User: The target is Corynebacterium RNA polymerase, possibly just one domain: MEHVDFTQAYREHYPAVLAFLRRRVPAERAEDLAAETFARAWRNFETVKGPVLPWFYGVARNVMREYYRKESSTPELDTIDDHDSVGVDFSPNVDLSLDINRALLTLGTADREILTLHAWEGLSAAEIAATLNLSAVNARVRLHRARTRLAEALEKTS
The starting design is a 65-residue minibinder: PSFFELAIRRFGPGPDVISPEEEALVREYYDRVRAGEADLDEDFEELDDAVSRIWRRAFRLLASR

Predicted complex (target, then binder):
């Protein structure tokens, strides 16, 4: 039964997925979002192609983006473009130096996302491609570009 | 200046930031990228993996304030 194989993957990877969420959402939400992540992953586990952990990160990313979209959707507030401006980069649980935090904030949301997947989760370009549904070549190009932009931003804030 | 040069400016040279062997790999990587030789064959992928590890270490040092 496919759920037996899922149980092993769940046990192996739950701490990493929880840490991914803890870096990107308020601490009191991380366990609930991890639970939702693995509920969805369980329902779709037979569709996994390629490495399992990057795929779990992809599911967690989608759950997290839905969470932030709901948090920004209030009837009395101005409309904000929530898929680009959702606070993926304002994790309450990541302690960053002041100048690297400023530099990251000058980057586009996509650049910050690919850099943090690489820097914090340790994903290779191929693993990032699996998480973000990009080709491996495209992930490599975007990662190189993001690193360059971070260096330029740090030079300006130093 | 590259990301690695910024790390050296902040923390000084040394193996905790980047070793001489690692500097050579980073130089080779950027030379290939500038020459348009950054294809996806096996030896460039190994170089890219090495530079990625070096970059992540420098990032953690710069972020650890």
């Amino acid at each position: 039964m496919e759920h037996v194989d899922f149980t092993q993957a769940y046990r192996e990877h739950y701490p990493a997925v929880l840490a991914f969420l803890r870096r990107r959402v308020p601490a009191e939400r991380a366990e609930d979002l991890a639970a939702e992540t693995f509920a969805r992953a369980w329902r779709n586990f037979e569709t996994v192609k390629g490495p399992v952990l990057p795929w779990f990160y992809g599911v967690a990313r989608n759950v997290m983006r839905e969470y932030y979209r709901k948090e920004s959707s209030t009837p009395e507030l101005d409309t904000i473009d929530d898929h680009d401006s959702v606070g993926v980069d304002f994790s309450p649980n990541v302690d960053l130096s002041l100048d690297i935090n400023r530099a990251l904030l000058t980057l586009g949301t996509a650049d910050r996302e690919i850099l943090t997947l690489h820097a914090w989760e340790g994903l290779s370009a191929a693993e990032i491609a699996a998480t973000l549904n990009l080709s491996a070549v495209n992930a490599r190009v975007r990662l190189h570009r993001a690193r360059t932009r971070l260096a330029e931003a740090l030079e300006k804030t130093s | 200046p590259s990301f690695f040069e910024l790390a050296i400016r902040r923390f000084g040279p040394g193996p905790d930031v980047i070793s001489p062997e690692e500097e050579a790999l980073v130089r080779e990587y950027y030379d290939r990228v500038r020459a348009g030789e950054a294809d996806l064959d096996e030896d460039f992928e190994e170089l890219d993996d090495a530079v990625s590890r070096i970059w992540r270490r420098a990032f953690r040092l710069l972020a650890s304030r």
How does it sit?

Expert: Every structure and every effect on binding described here is computed rather than measured. The binder has three helices. On helix 3, W55 and F59 cover a largely nonpolar patch including target I100, L115, A119 and L150, R56 reaches target H118, and E45 and D48 form salt bridges with target R140. Helix 1 rests F3 and L6 against target A151 and L154, while helix 2 brings Y29 and V33 to target H144. This design is the first baseline, and any mutant predicted to bind better replaces it.

User: How does predicted affinity change with L62S/A63F?

Expert: It falls sharply. Near the end of helix 3, L62 lies against target I100, and both positions make backbone hydrogen bonds to target S97. The mutant has no reliable placement. Serine's smaller nonpolar surface or phenylalanine's bulk could be responsible.

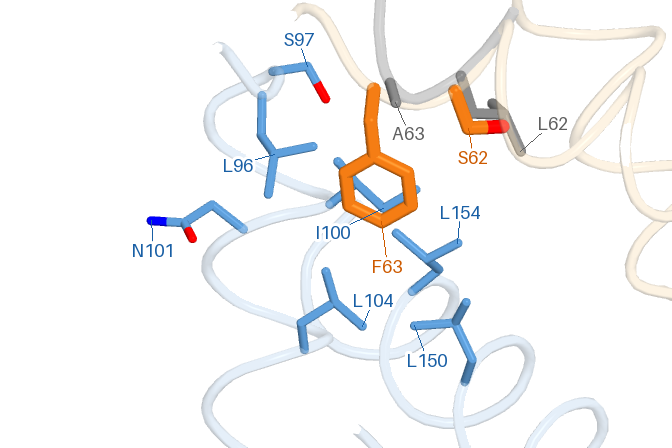
L62S/A63F near target S97 and I100, with old side chains gray, new ones orange and target residues blue. The close-ups each come from a single predicted structure, whose polar contacts are dashed; only those that persist from model to model count as bonds in the text.

User: Is S52E enhancing, neutral or detrimental?

Expert: Detrimental, by prediction. S52 on helix 3 hydrogen-bonds to target R147. Glutamate might seem a natural partner for arginine, but the mutant's position is uncertain, perhaps because a longer side chain lacks room here.

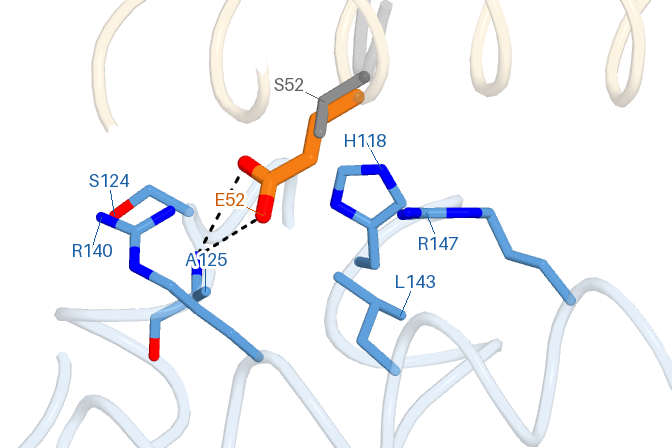
S52E near target H118 and R147.

User: If the baseline acquires S52G, which way does binding move?

Expert: Upward, most likely. The bond to target R147 gives way to one between the glycine backbone and target H118. Binder Y30 also meets target H144, and binder R56 gains a hydrogen bond to the backbone of target A119. Dropping the side chain may let helix 3 settle closer. S52G joins the baseline.

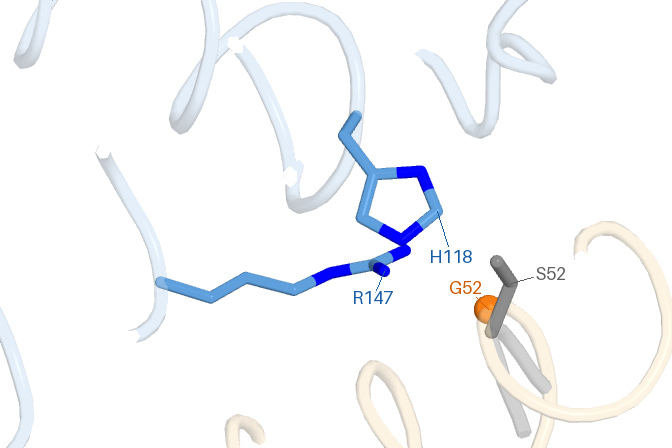
S52G with target H118 and R147.

User: Could Y29L/R56H weaken the interaction?

Expert: Yes, it likely weakens it greatly. In the baseline, Y29 hydrogen-bonds to target H144, while R56 bonds to the backbone of target H118 and A119 and lies against H118 and G122. No dependable complex emerges. Leucine has no hydroxyl and histidine lacks arginine's reach, so either swap could be the cause.

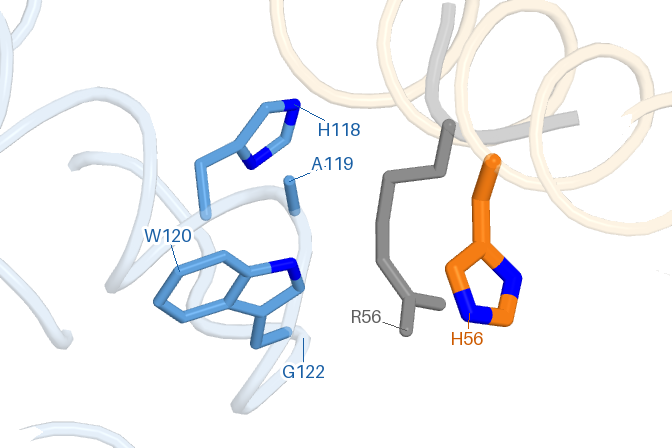
The R56H swap near target H118, A119 and G122.

User: Does W55V improve or worsen binding?

Expert: It is predicted to worsen it severely. The large W55 ring spans target L115, H118, A119, R147 and L150. With valine, the binder has no clear placement. A small branched side chain probably cannot fill that space, despite being nonpolar.

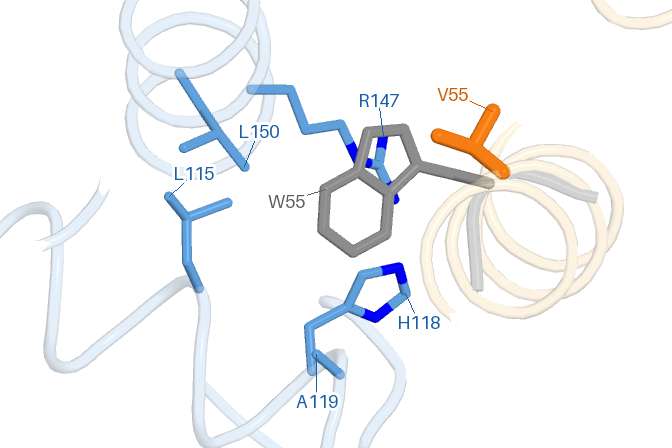
W55V among target L115, H118, A119, R147 and L150.

User: Briefly, what is the expected effect of W55D?

Expert: It is expected to diminish binding greatly, and the pose is again uncertain. Aspartate gives up the ring's packing and would put a charge beside target L115 and L150, a cost that nearby R147 apparently cannot offset.

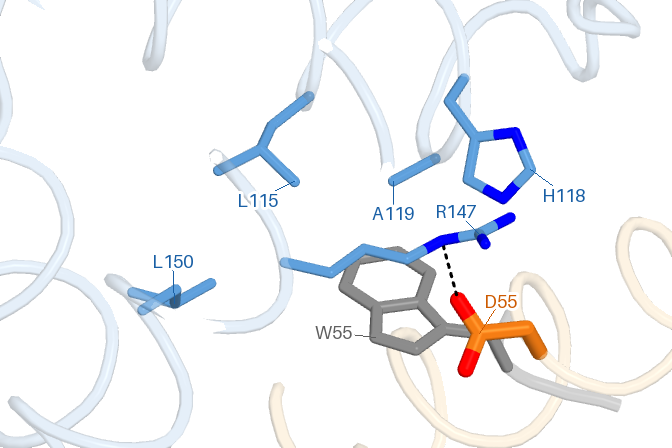
W55D near target L115, R147 and L150.

User: What happens to predicted affinity with R10N/F59I?

Expert: It drops steeply. On helix 1, R10 has a salt bridge with target D99, whereas asparagine finds no lasting partner. F59 packs against target I100, A119 and L150, but isoleucine only grazes A119, W120 and L150. Binder Y29 gains a hydrogen bond to target R147. Both lost charge pairing and looser packing may contribute.

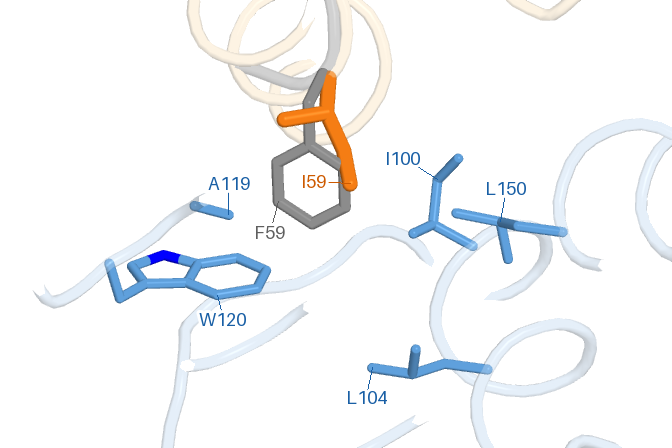
The F59I swap near target I100, A119, W120 and L150.

User: How would you classify Y29R?

Expert: Strongly detrimental, in the prediction. The tyrosine's hydrogen bond to target H144 goes, and the mutant has no trustworthy pose. Arginine can donate hydrogen bonds, but may be a poor substitute for a neutral ring against that histidine.

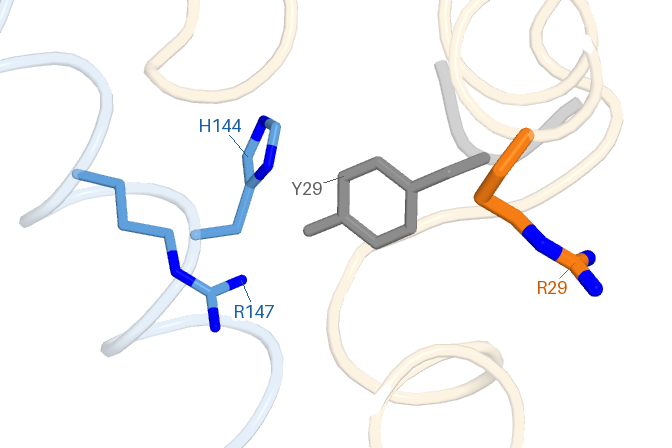
Y29R near target H144 and R147.

User: Suppose the baseline takes W55Y. Where does binding go?

Expert: Far downward, most likely. Tyrosine keeps contact with target H118 and R147 but loses L115, A119 and L150. Binder R56 also loses its bond to the H118 backbone. The hydroxyl may be unwelcome in the nonpolar part of this site.

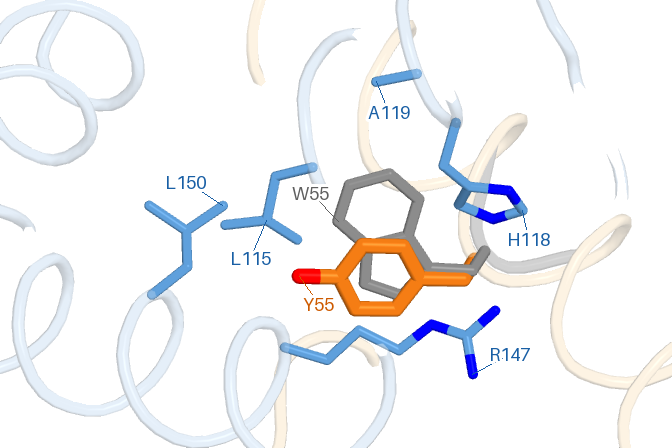
W55Y with target L115, H118, A119, R147 and L150.

User: Might R56Y weaken the interaction?

Expert: Yes, the predicted loss is large, and no convincing arrangement appears. Arginine's flexible chain ends in several hydrogen-bond donors, well suited to the backbone oxygens of target H118 and A119. A stiff ring with one hydroxyl probably cannot reproduce that.

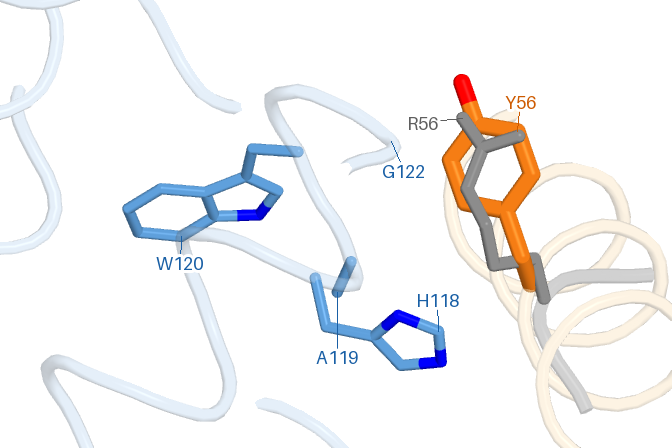
R56Y near target H118, A119 and G122.

User: Is binding better or worse with D39L/G52Y?

Expert: Much worse, as modelled. D39, in the loop before helix 3, touches target V137, and the G52 backbone bonds to target H118. The mutant cannot be placed reliably. Crowding by tyrosine would fit the earlier results at position 52, though the loop swap may also matter.

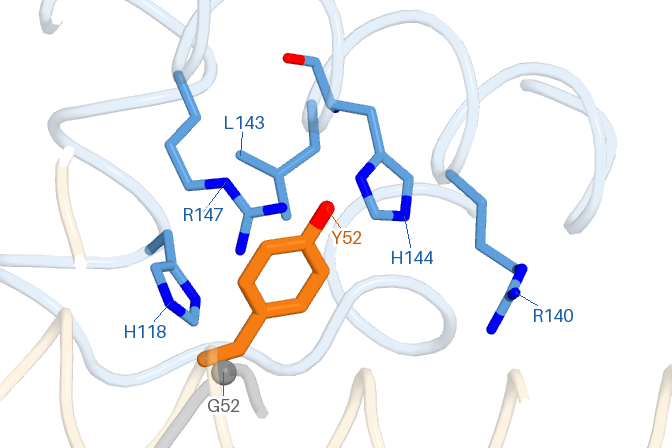
The G52Y swap near target H118, H144 and R147.

User: In short, what should I expect from E45S?

Expert: Binding is expected to diminish substantially, with no settled pose. In the present baseline, E45 only brushes target A126 and R140, so its contacts do not explain so large a loss.

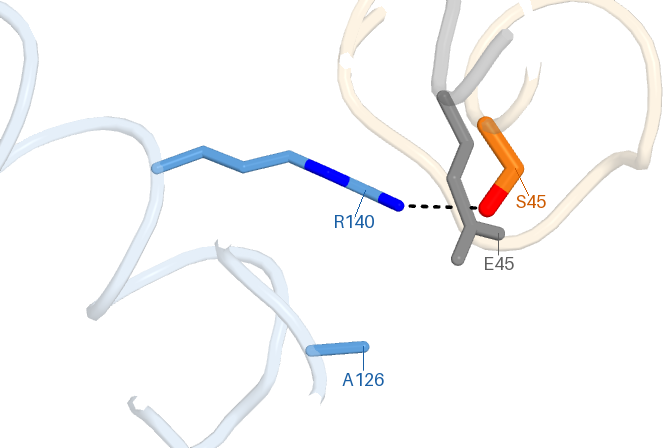
E45S near target A126 and R140.

User: Describe the change in predicted affinity from R56K.

Expert: It falls. Lysine keeps the positive charge and packs against target H118 and A119, but trades arginine's hydrogen bonds to their backbone for one to the backbone of target G122. The loss is milder than with tyrosine, suggesting that a long cationic chain helps but arginine's branched tip fits better.

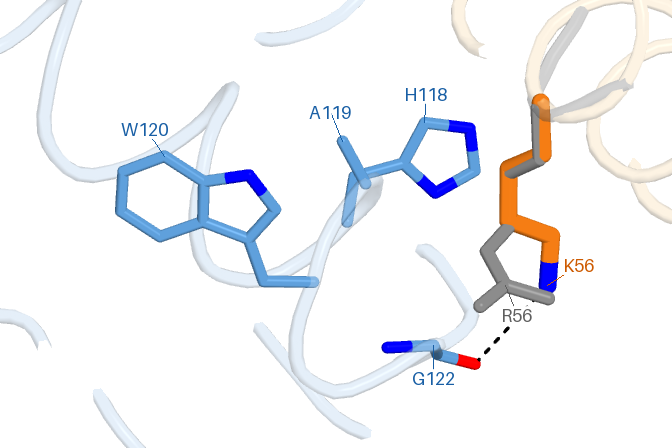
R56K with target H118, A119 and G122.

User: Does L40D/E45V count as enhancing, neutral or detrimental?

Expert: Enhancing, by prediction. Loop residue L40 has no consistent contact in the baseline, whereas aspartate touches target V137 and forms a salt bridge with target R140. The backbone of binder D39 also bonds to R140. V45, like the glutamate, only skims that arginine. The new charge pair is a plausible reason, though neither swap is isolated. Both enter the baseline.

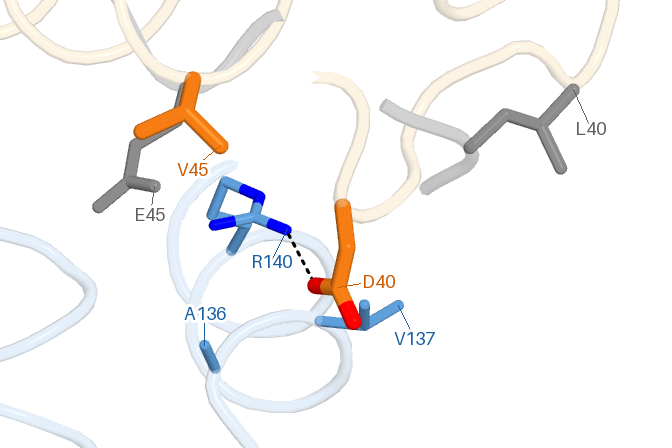
L40D/E45V near target V137 and R140.

User: With W55F added to the baseline, which way would binding shift?

Expert: Probably nowhere; it stays about flat. Phenylalanine keeps target L115, H118, R147 and L150, missing only A119. Binder Y29 gains a hydrogen bond to target R147, while binder F3 leaves target A151 and binder A63 loses its bond to target S97. Set beside tyrosine, this suggests the site needs a large ring without a hydroxyl. The baseline keeps W55.

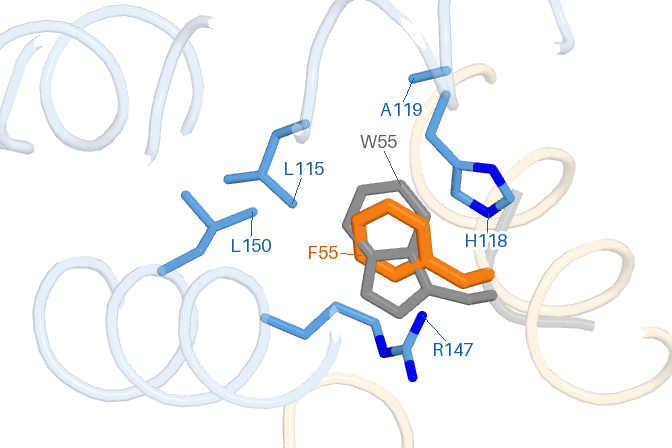
W55F among target L115, H118, R147 and L150.

User: Could A38M/A63Q weaken the interaction?

Expert: Unlikely; it is predicted to strengthen it. Loop residue A38 scarcely reaches target V137, but methionine extends across target R140, V141 and H144. Q63 packs against target I100 and hydrogen-bonds to target N101, while the backbone bonds from binder positions 62 and 63 to target S97 disappear. Both longer side chains find new partners, so either may drive the gain. The baseline takes both.

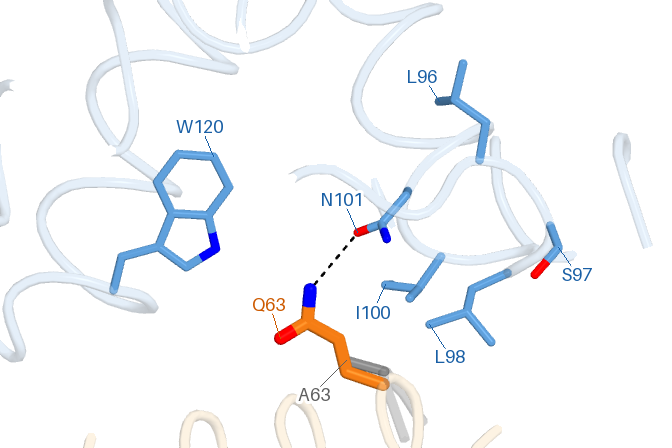
The A63Q swap near target S97, I100 and N101.

User: Would Y29E help or hurt binding?

Expert: It is predicted to hurt badly. Y29 now both packs against and hydrogen-bonds to target H144, and with glutamate the placement becomes unreliable. Since either charge fares poorly here, the neutral ring and its hydroxyl are probably what matter.

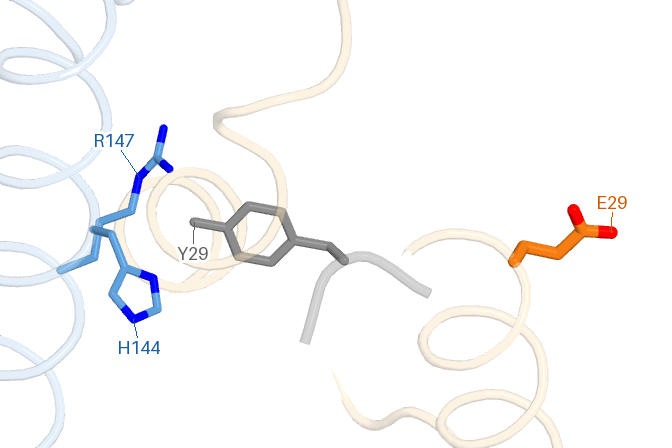
Y29E near target H144 and R147.

User: What effect is expected from R65E?

Expert: Essentially none is expected. R65, the binder's last residue, makes only glancing contact with target L98, and glutamate has no regular partner. This end seems too peripheral for its charge to matter. R65 stays.

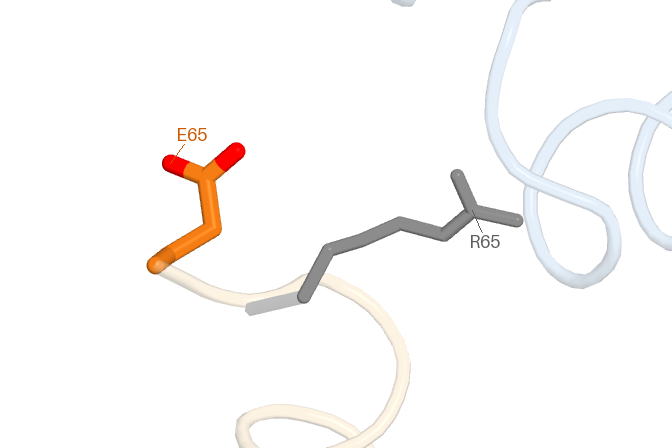
R65E, with no target residue close enough to be drawn.

User: How does predicted affinity respond to F3V/L6R?

Expert: It falls. F3 contacts target I100, L150 and A151, whereas valine reaches A151 and E152. L6 trades packing on target A151 and L154 for an arginine salt bridge with target E155. Binder F11 picks up target L154 and S158, and binder P1 leaves E155. The new contacts apparently do not repay the lost nonpolar packing, though the two swaps cannot be separated. Neither is kept.

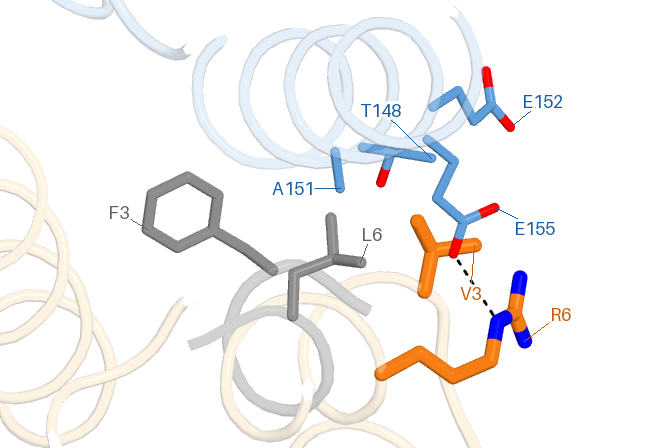
F3V/L6R near target A151, E152 and E155.

User: Which design comes out best overall?

Expert: The one carrying A38M/L40D/E45V/S52G/A63Q, with a confidently modelled interface and far better predicted binding than the start: PSFFELAIRRFGPGPDVISPEEEALVREYYDRVRAGEMDDDEDFVELDDAVGRIWRRAFRLLQSR

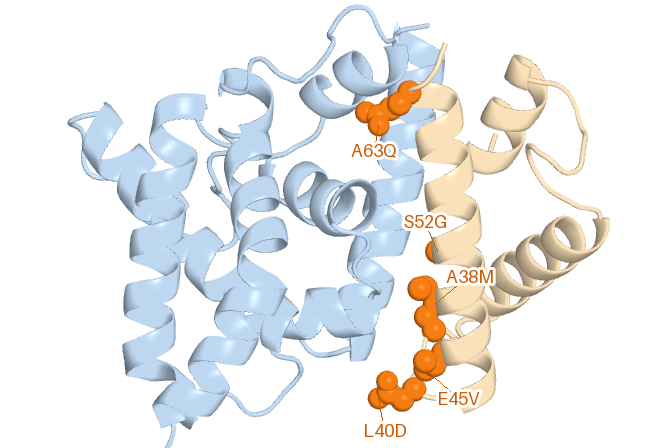
The final complex, target pale blue and binder pale orange, with side chains that differ from the start as orange spheres.

User: What does this target want from a binder?

Expert: The predictions favor a close-fitting helix 3. Binder position 55 needs tryptophan or phenylalanine against target L115, H118, R147 and L150. Position 56 does best with arginine, bonding to the backbone of target H118 and A119, and position 52 with glycine. On helix 2, position 29 favors tyrosine against target H144.

Evidence from paired swaps is less certain. It supports keeping binder F3, L6, F59 and L62 on the nonpolar surface running from target I100 to L154. It also supports M38 and D40 around target R140, and Q63 beside target N101.

The predictions argue against small, charged or hydroxyl-bearing residues at binder position 55, larger side chains at 52, lysine or tyrosine at 56, and either charge at 29. Serine at 45 also fares poorly, for reasons that remain unclear, while position 65 tolerates a charge reversal.